Student: The target is a PadR family transcriptional regulator from Methanobrevibacter: MPEEKADKTIKYWGLLYEMIENFHKYGGLRIVILYELKDKPLNGVEISKQIEIHNKKLHEKKKQIYYTKHEKDLNDPFTRKVKSKPSPGSLYPKLKKMREEGLIVKLSNGKYQNTKLGNDKLHEVLETLQKKEVYFNENPLENTLADLDFAITKIENINEDELKNYEDDLLNLSKRLKKVAVNVYSQNIDEKK

The starting minibinder is: SEEEEERIQIKLMFEYGKQLIDAALDGDEKKANRIVRAAVRELAQHSIWSAAEFLNFAEKVLQ

Modelled complex:
Amino acid sequence: MPEEKADKTIKYWGLLYEMIENFHKYGGLRIVILYELKDKPLNGVEISKQIEIHNKKLHEKKKQIYYTKHEKDLNDPFTRKVKSKPSPGSLYPKLKKMREEGLIVKLSNGKYQNTKLGNDKLHEVLETLQKKEVYFNENPLENTLADLDFAITKIENINEDELKNYEDDLLNLSKRLKKVAVNVYSQNIDEKK
Amino acid sequence: SEEEEERIQIKLMFEYGKQLIDAALDGDEKKANRIVRAAVRELAQHSIWSAAEFLNFAEKVLQ
């Protein structure tokens, strides 16, 4: 059904560009603001401070997990200075936009508060993050195979002229994977004996 | 830099997103799921926000 496929293509590319535009424009800050406002109203300075506190806590937790697995790697991604809080030039336009979208209101005392819509949006994203945790932890082997499949797909899309000088590298990688597969096959045969 | 970090995440979103769209249009559910898996894991190394955005996008595509 060529017309149906063309319609889906337009829809899917529209969704892709919307995702990229949302990330570029907001940097994911909208959801962070909703999270910081979940328990009580805060003004802009308080929101910024809470974001800084949580960003520092998250950085230290990721650092602990990373160093448990990668001892003595001084070139790791966690040696960089972490962006700890949004600038006023990014925070306050975001707060204005979120008010216009009905996600938050500004109270007479200058503090912001989540609306019902804002809380519903927050809960939707938190449920999505729970699904993300399953992707990370459920099957380490499937994660490895997914990474390999993606890398092979990227190579398949490279122009053959660019690949000419990498023949030995590609053959060596293929040989290594085949050796793993043969070892698994041999083990399966032995277990049946 | 922060600008470089953001550029890397946008590039990854675009690259993974293109492949997901192609897999979805081909009806290749297994490949689509592997792409989502790889994308979420790699983006999360940069920011859980970009990973969450990609997962939301992927759920809309694969519905």
């Amino acid at each position: 059904m060529p017309e149906e496929k063309a319609d889906k293509t337009i829809k899917y590319w529209g969704l892709l560009y919307e995702m990229i535009e949302n990330f570029h424009k907001y940097g994911g800050l909208r959801i962070v603001i909703l999270y910081e406002l979940k328990d009580k109203p805060l003004n802009g300075v308080e929101i910024s401070k809470q974001i800084e506190i949580h960003n520092k806590k998250l950085h230290e937790k990721k650092k602990q997990i990373y160093y448990t697995k990668h001892e003595k790697d001084l070139n790791d991604p966690f040696t960089r200075k972490v962006k700890s809080k949004p600038s006023p030039g990014s925070l306050y336009p975001k707060l204005k936009k979120m008010r216009e979208e009905g996600l938050i209101v500004k109270l007479s005392n200058g503090k912001y508060q989540n609306t019902k819509l804002g809380n519903d949006k927050l809960h939707e994203v938190l449920e999505t993050l729970q699904k993300k945790e399953v992707y990370f932890n459920e099957n380490p082997l499937e994660n490895t195979l997914a990474d390999l499949d993606f890398a092979i797909t990227k190579i398949e899309n490279i122009n053959e002229d660019e690949l000419k000088n990498y023949e030995d590298d590609l053959l060596n990688l293929s040989k290594r994977l085949k050796k793993v597969a043969v070892n698994v096959y041999s083990q399966n045969i032995d277990e049946k004996k | 830099s922060e600008e470089e970090e953001e550029r890397i995440q946008i590039k990854l979103m675009f690259e993974y997103g293109k492949q997901l769209i192609d897999a979805a249009l081909d009806g290749d559910e297994k490949k689509a799921n592997r792409i989502v898996r790889a994308a979420v894991r790699e983006l999360a190394q940069h920011s859980i926000w970009s990973a969450a955005e990609f997962l939301n996008f992927a759920e809309k595509v694969l519905q």

Where do they meet?

Tutor: Binder helices 1 and 3 cover the target's aromatic-rich stretch from Y12 to H24. Helices 2 and 3 meet target Y135 and F136, and helix 2 arginines pair with target D147 and D149. All structures and binding effects here are computed, with no experimental test. Each variant is compared with the reference, the best design so far.

Student: What does E5D/V40I do?

Tutor: Computed binding is essentially unchanged. Binder position 5 has no steady contact either way. V40 touches target Y135 and F136, while the larger isoleucine keeps only F136. The starting design remains the reference.

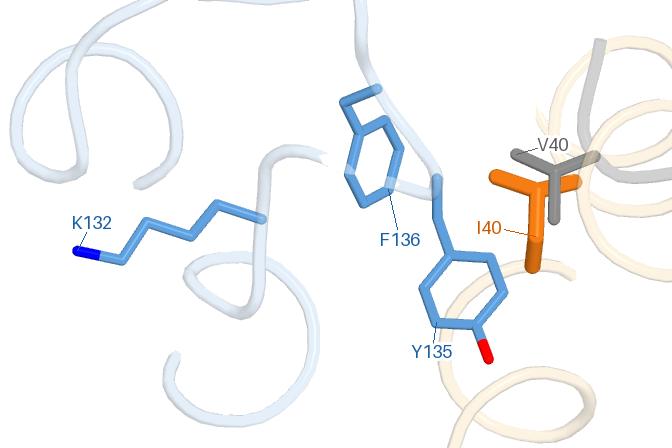
V40I near target K132, Y135 and F136, with the old side chain gray, the new one orange and target residues blue. These views use one predicted model apiece and draw its polar contacts as dashes; the text follows the consensus of the predictions, so the two can differ.

Student: And L55Q, on helix 3?

Tutor: It ranks far worse. Binder L55 lies against target K132 and Y135, and with glutamine the complex cannot be placed reliably. A polar amide probably substitutes poorly for leucine against an aromatic ring and lysine's hydrocarbon stem.

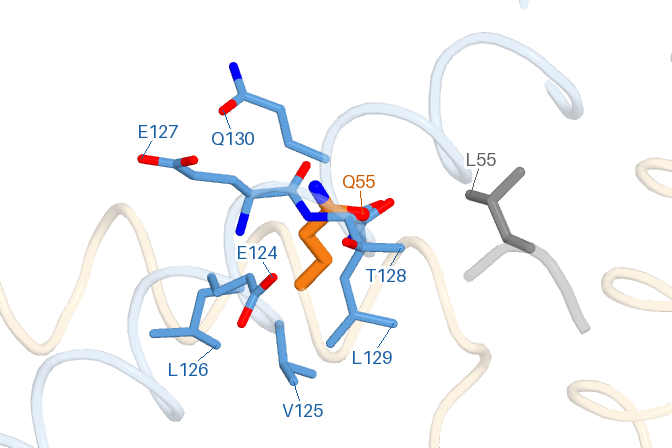
L55Q overlaid on the reference pose, near target T128 and L129.

Student: What about N56L/V61Y?

Tutor: Computed binding goes down. Leucine touches target E124 and T128 but cannot make N56's hydrogen bond to T128. Tyrosine still meets target Y12, without the backbone hydrogen bond V61 makes. Binder R37 also loses target E142 and N143. The lost polar contacts may matter, but neither mutation can be singled out.

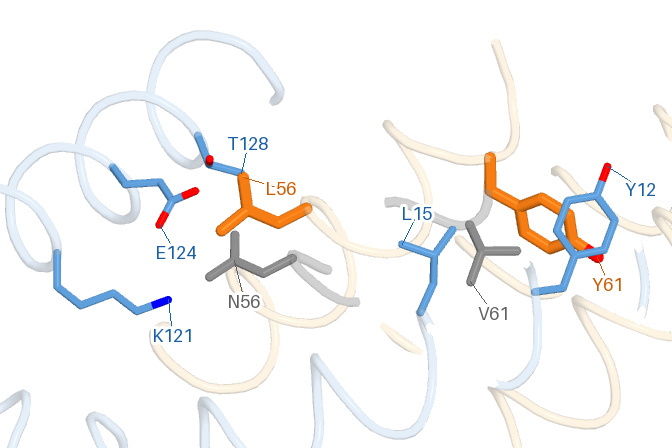
N56L/V61Y with target Y12, L15, E124 and T128.

Student: How does R37F/V61I fare?

Tutor: It ranks about level. Binder position 37 trades target E142, A146 and a hydrogen bond to N143 for aromatic packing on Y135, perhaps an even exchange. Isoleucine keeps both of V61's interactions with target Y12. Binder N56's hydrogen bond disappears here too, so it seems dispensable.

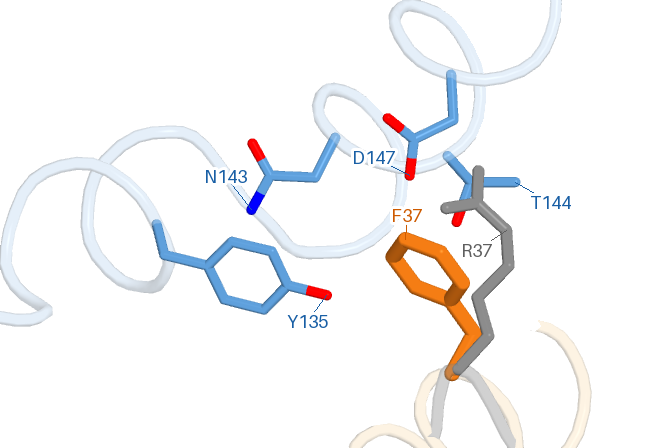
R37F near target Y135 and N143, with the reference binder overlaid on the variant's pose.

Student: What happens with G17D/L25K?

Tutor: The pair is predicted to destabilize the complex greatly, and no dependable pose emerges. In the reference, binder G17 grazes target L16, and L25 nestles among target K5, K8, T9 and Y12. Aspartate may crowd a nonpolar spot, or lysine may repel the target's lysines; either could be responsible.

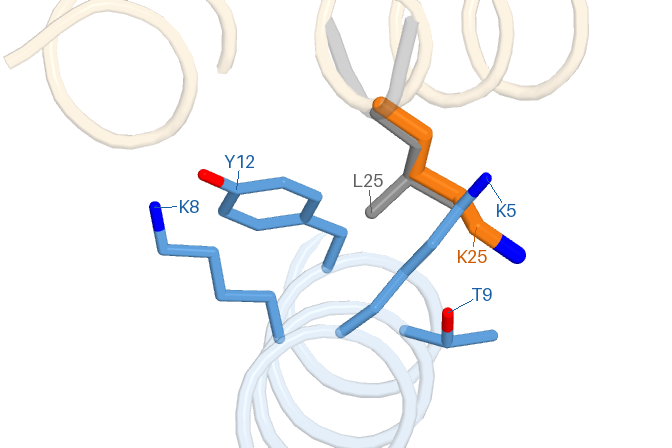
L25K overlaid on the reference pose, among target K5, K8, T9 and Y12.

Student: And R7Q/F14Y/A38R?

Tutor: Computed binding goes up, making this the reference. Binder position 7 makes no lasting contact. Y14 keeps phenylalanine's packing on target W13, L16 and I20, but loses Y17. Where A38 touches target A146, the longer arginine reaches F150 and forms a salt bridge with D147. That plausibly suits this acidic region, though the gain belongs to the trio.

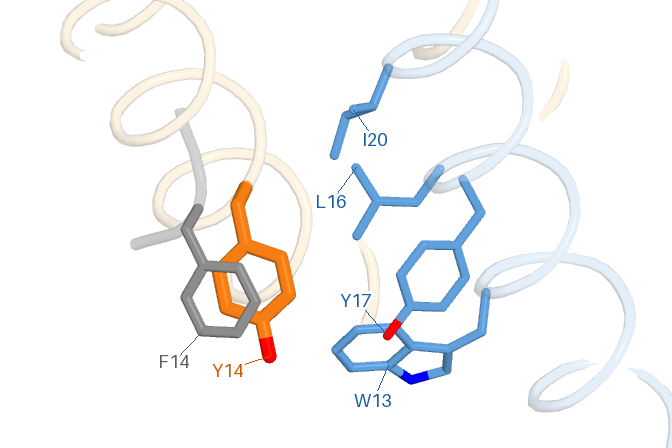
F14Y beside target W13, L16, Y17 and I20.

Student: What does E6I change?

Tutor: The ranking holds steady. Binder E6 rests on target F23, whereas isoleucine only brushes F23 and H24, so its added hydrophobicity seems to go unused. Binder E2 gains a salt bridge to target K94 without an overall benefit.

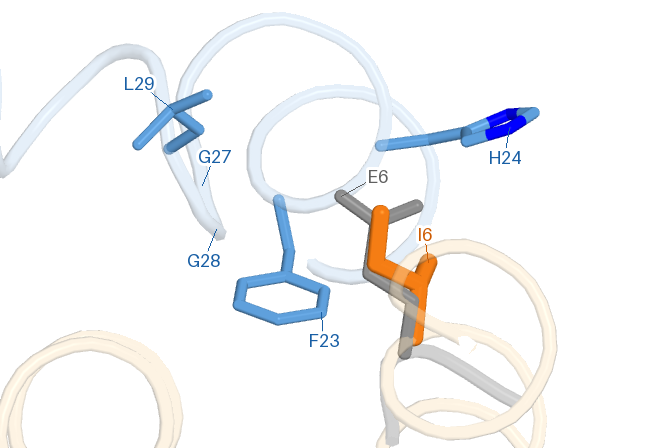
E6I near target F23 and H24.

Student: How about V40F?

Tutor: Computed binding stays about the same. Like isoleucine, phenylalanine keeps target F136 and loses Y135, while binder A44 loses F136. The larger ring apparently redistributes packing without improving it.

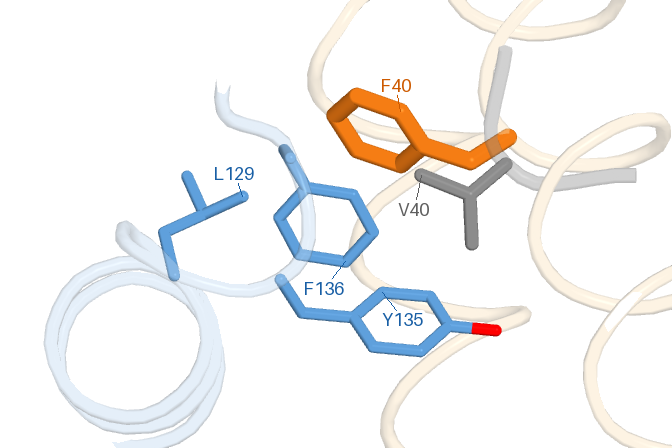
V40F with target L129, Y135 and F136.

Student: And Y16D/H46R?

Tutor: This ranks better and becomes the reference. Binder Y16 packs against target F150, but aspartate has no steady partner. Arginine at 46 just skims target K62, where histidine has no stable contact. Elsewhere, binder I10, A24 and W49 gain target I20, Y12 and L122, respectively. The fit may have adjusted, but the mutated residues' own contacts don't explain the gain.

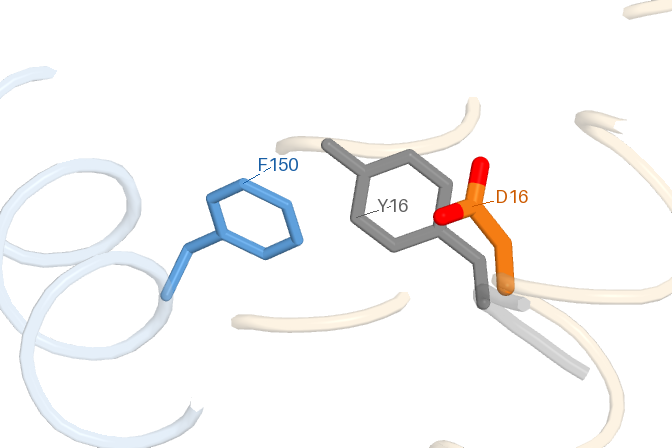
Y16D beside target F150.

Student: What about E53F?

Tutor: It is predicted to stabilize the complex and is carried forward. Binder E53 only grazes target M19, N22 and V125. Phenylalanine settles against target N22, F23, Y26, G27 and V125, and binder K60 gains a salt bridge to target E18. A ring probably fills this partly aromatic pocket better than a charged carboxylate does. As the only mutation, it earns the credit.

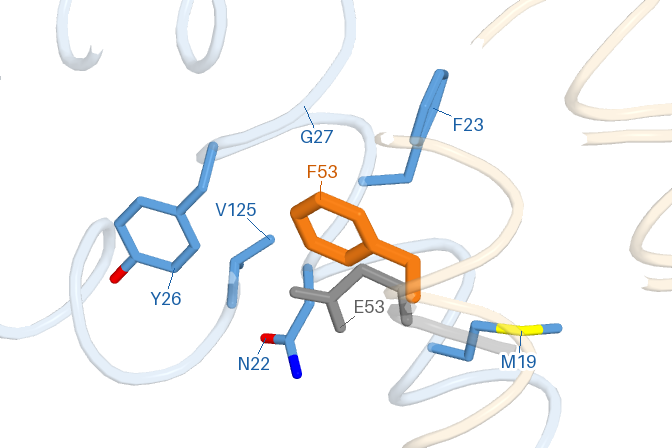
E53F among target M19, N22, F23, Y26, G27 and V125.

Student: What does L55Q do in this reference?

Tutor: Computed binding goes down sharply. Binder L55 now touches target K132, Y135 and F136; glutamine keeps only K132. The pose shifts, and binder E2 and E6 lose contacts at the start of helix 1. Leucine's aromatic packing may help hold the whole binder in place.

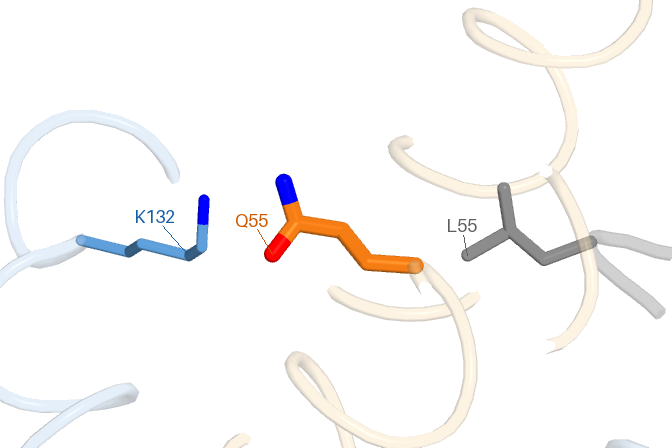
L55Q near target K132, with the reference binder overlaid on the variant's pose.

Student: And L55Q/E59R?

Tutor: It ranks far worse, with no trustworthy pose. In the reference, binder E59 lies against target K132, so arginine could bring like charges together. But L55Q alone already causes a large drop, so this says little about E59R.

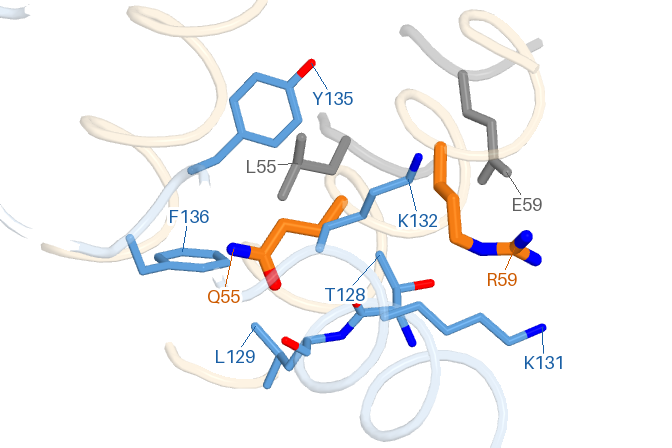
L55Q/E59R overlaid on the reference pose, near target K132, Y135 and F136.

Student: What about E6M/L55Q?

Tutor: Computed binding is roughly unchanged. Binder Q55 gives up leucine's partners for target T128. Methionine loses E6's hydrogen bond to the target L29 backbone, keeps G28 and adds F23 and H24. Binder E2 moves from target P86 and S90 to L29 and K94. This new hold might offset the loss at 55, though that is uncertain. The reference stays.

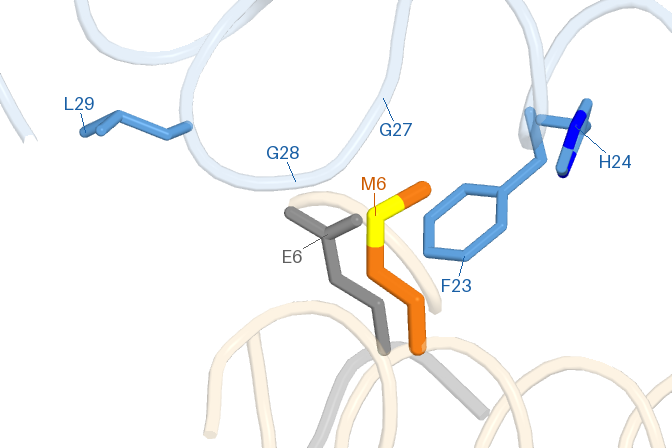
E6M near target F23, H24, G28 and L29.

Student: How does E6M/E59R compare?

Tutor: It ranks alongside the reference. Binder M6 again meets target F23, H24 and G28, and R59 touches target K132 just as glutamate does. Reversing that charge seems tolerable, at least together with M6.

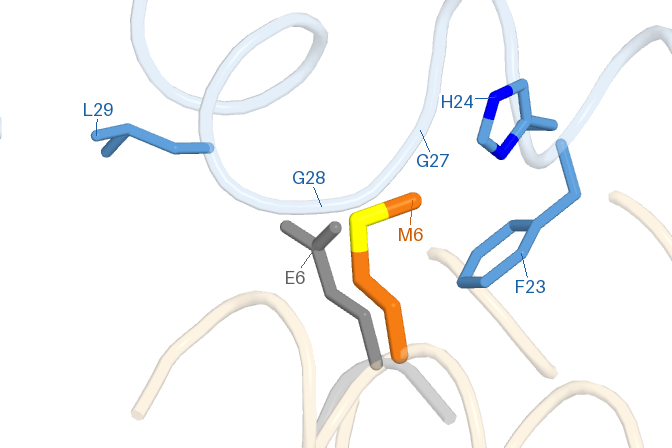
E6M, from the E6M/E59R variant, with target F23, H24 and G28.

Student: And Q9D?

Tutor: There is no clear change in computed binding. Binder Q9 leans on target F23, which the shorter aspartate hardly reaches. That contact probably contributes little.

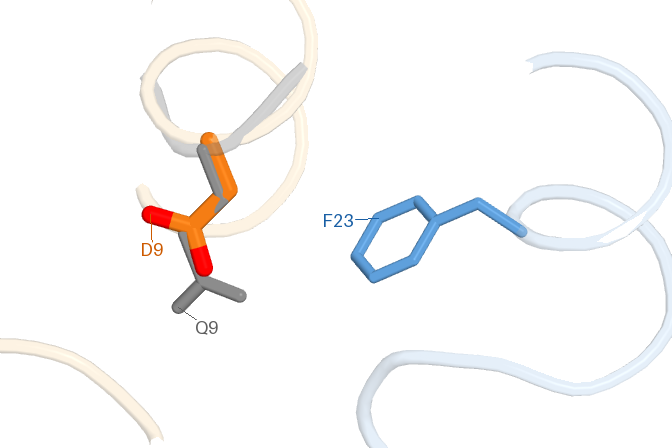
Q9D beside target F23.

Student: What does E6M do alone?

Tutor: The ranking is effectively unchanged. Methionine trades the hydrogen bond to target L29 for packing on F23, and binder E2 again switches to target L29 and K94. E6M is thus no improvement by itself, and the contacts don't settle why L55Q is tolerated alongside it.

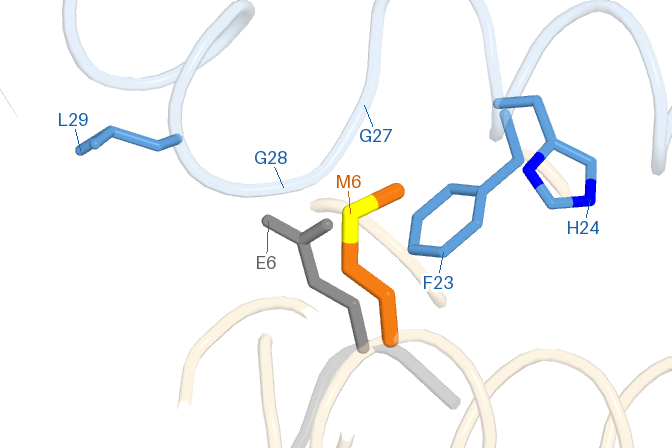
E6M near target F23, G28 and L29.

Student: Which design comes out best?

Tutor: The one carrying R7Q/F14Y/Y16D/A38R/H46R/E53F. It ranks far better than the start and has a confidently predicted interface: SEEEEEQIQIKLMYEDGKQLIDAALDGDEKKANRIVRRAVRELAQRSIWSAAFFLNFAEKVLQ

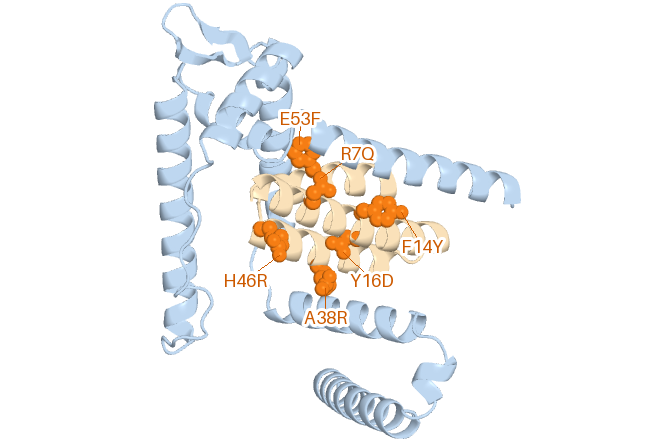
The final complex, with the target pale blue, the binder pale orange and side chains that differ from the start as orange spheres.

Student: So what does this target want from a binder?

Tutor: The predictions favor broad nonpolar packing bordered by complementary charges. The clearest evidence supports phenylalanine at binder position 53, against target F23, Y26 and V125, and leucine at 55, against target K132, Y135 and F136.

In the final model, binder I10, M13, Y14, I21, L25, F54 and F57 cover the target's K5 to F23 stretch, while W49 sits among target I31, Y35, L122 and L129. On helix 2, binder K31, R34 and R41 pair with target E156, D149 and D147, and R38 rests on F150. These contacts suggest keeping hydrophobic and basic side chains in their respective places, though none is tested singly.

Binder positions 6, 9 and 40 accept the substitutions tried, without gain. The predictions argue against glutamate at 53, the combinations G17D/L25K and N56L/V61Y, and glutamine at 55, which is tolerated only alongside E6M.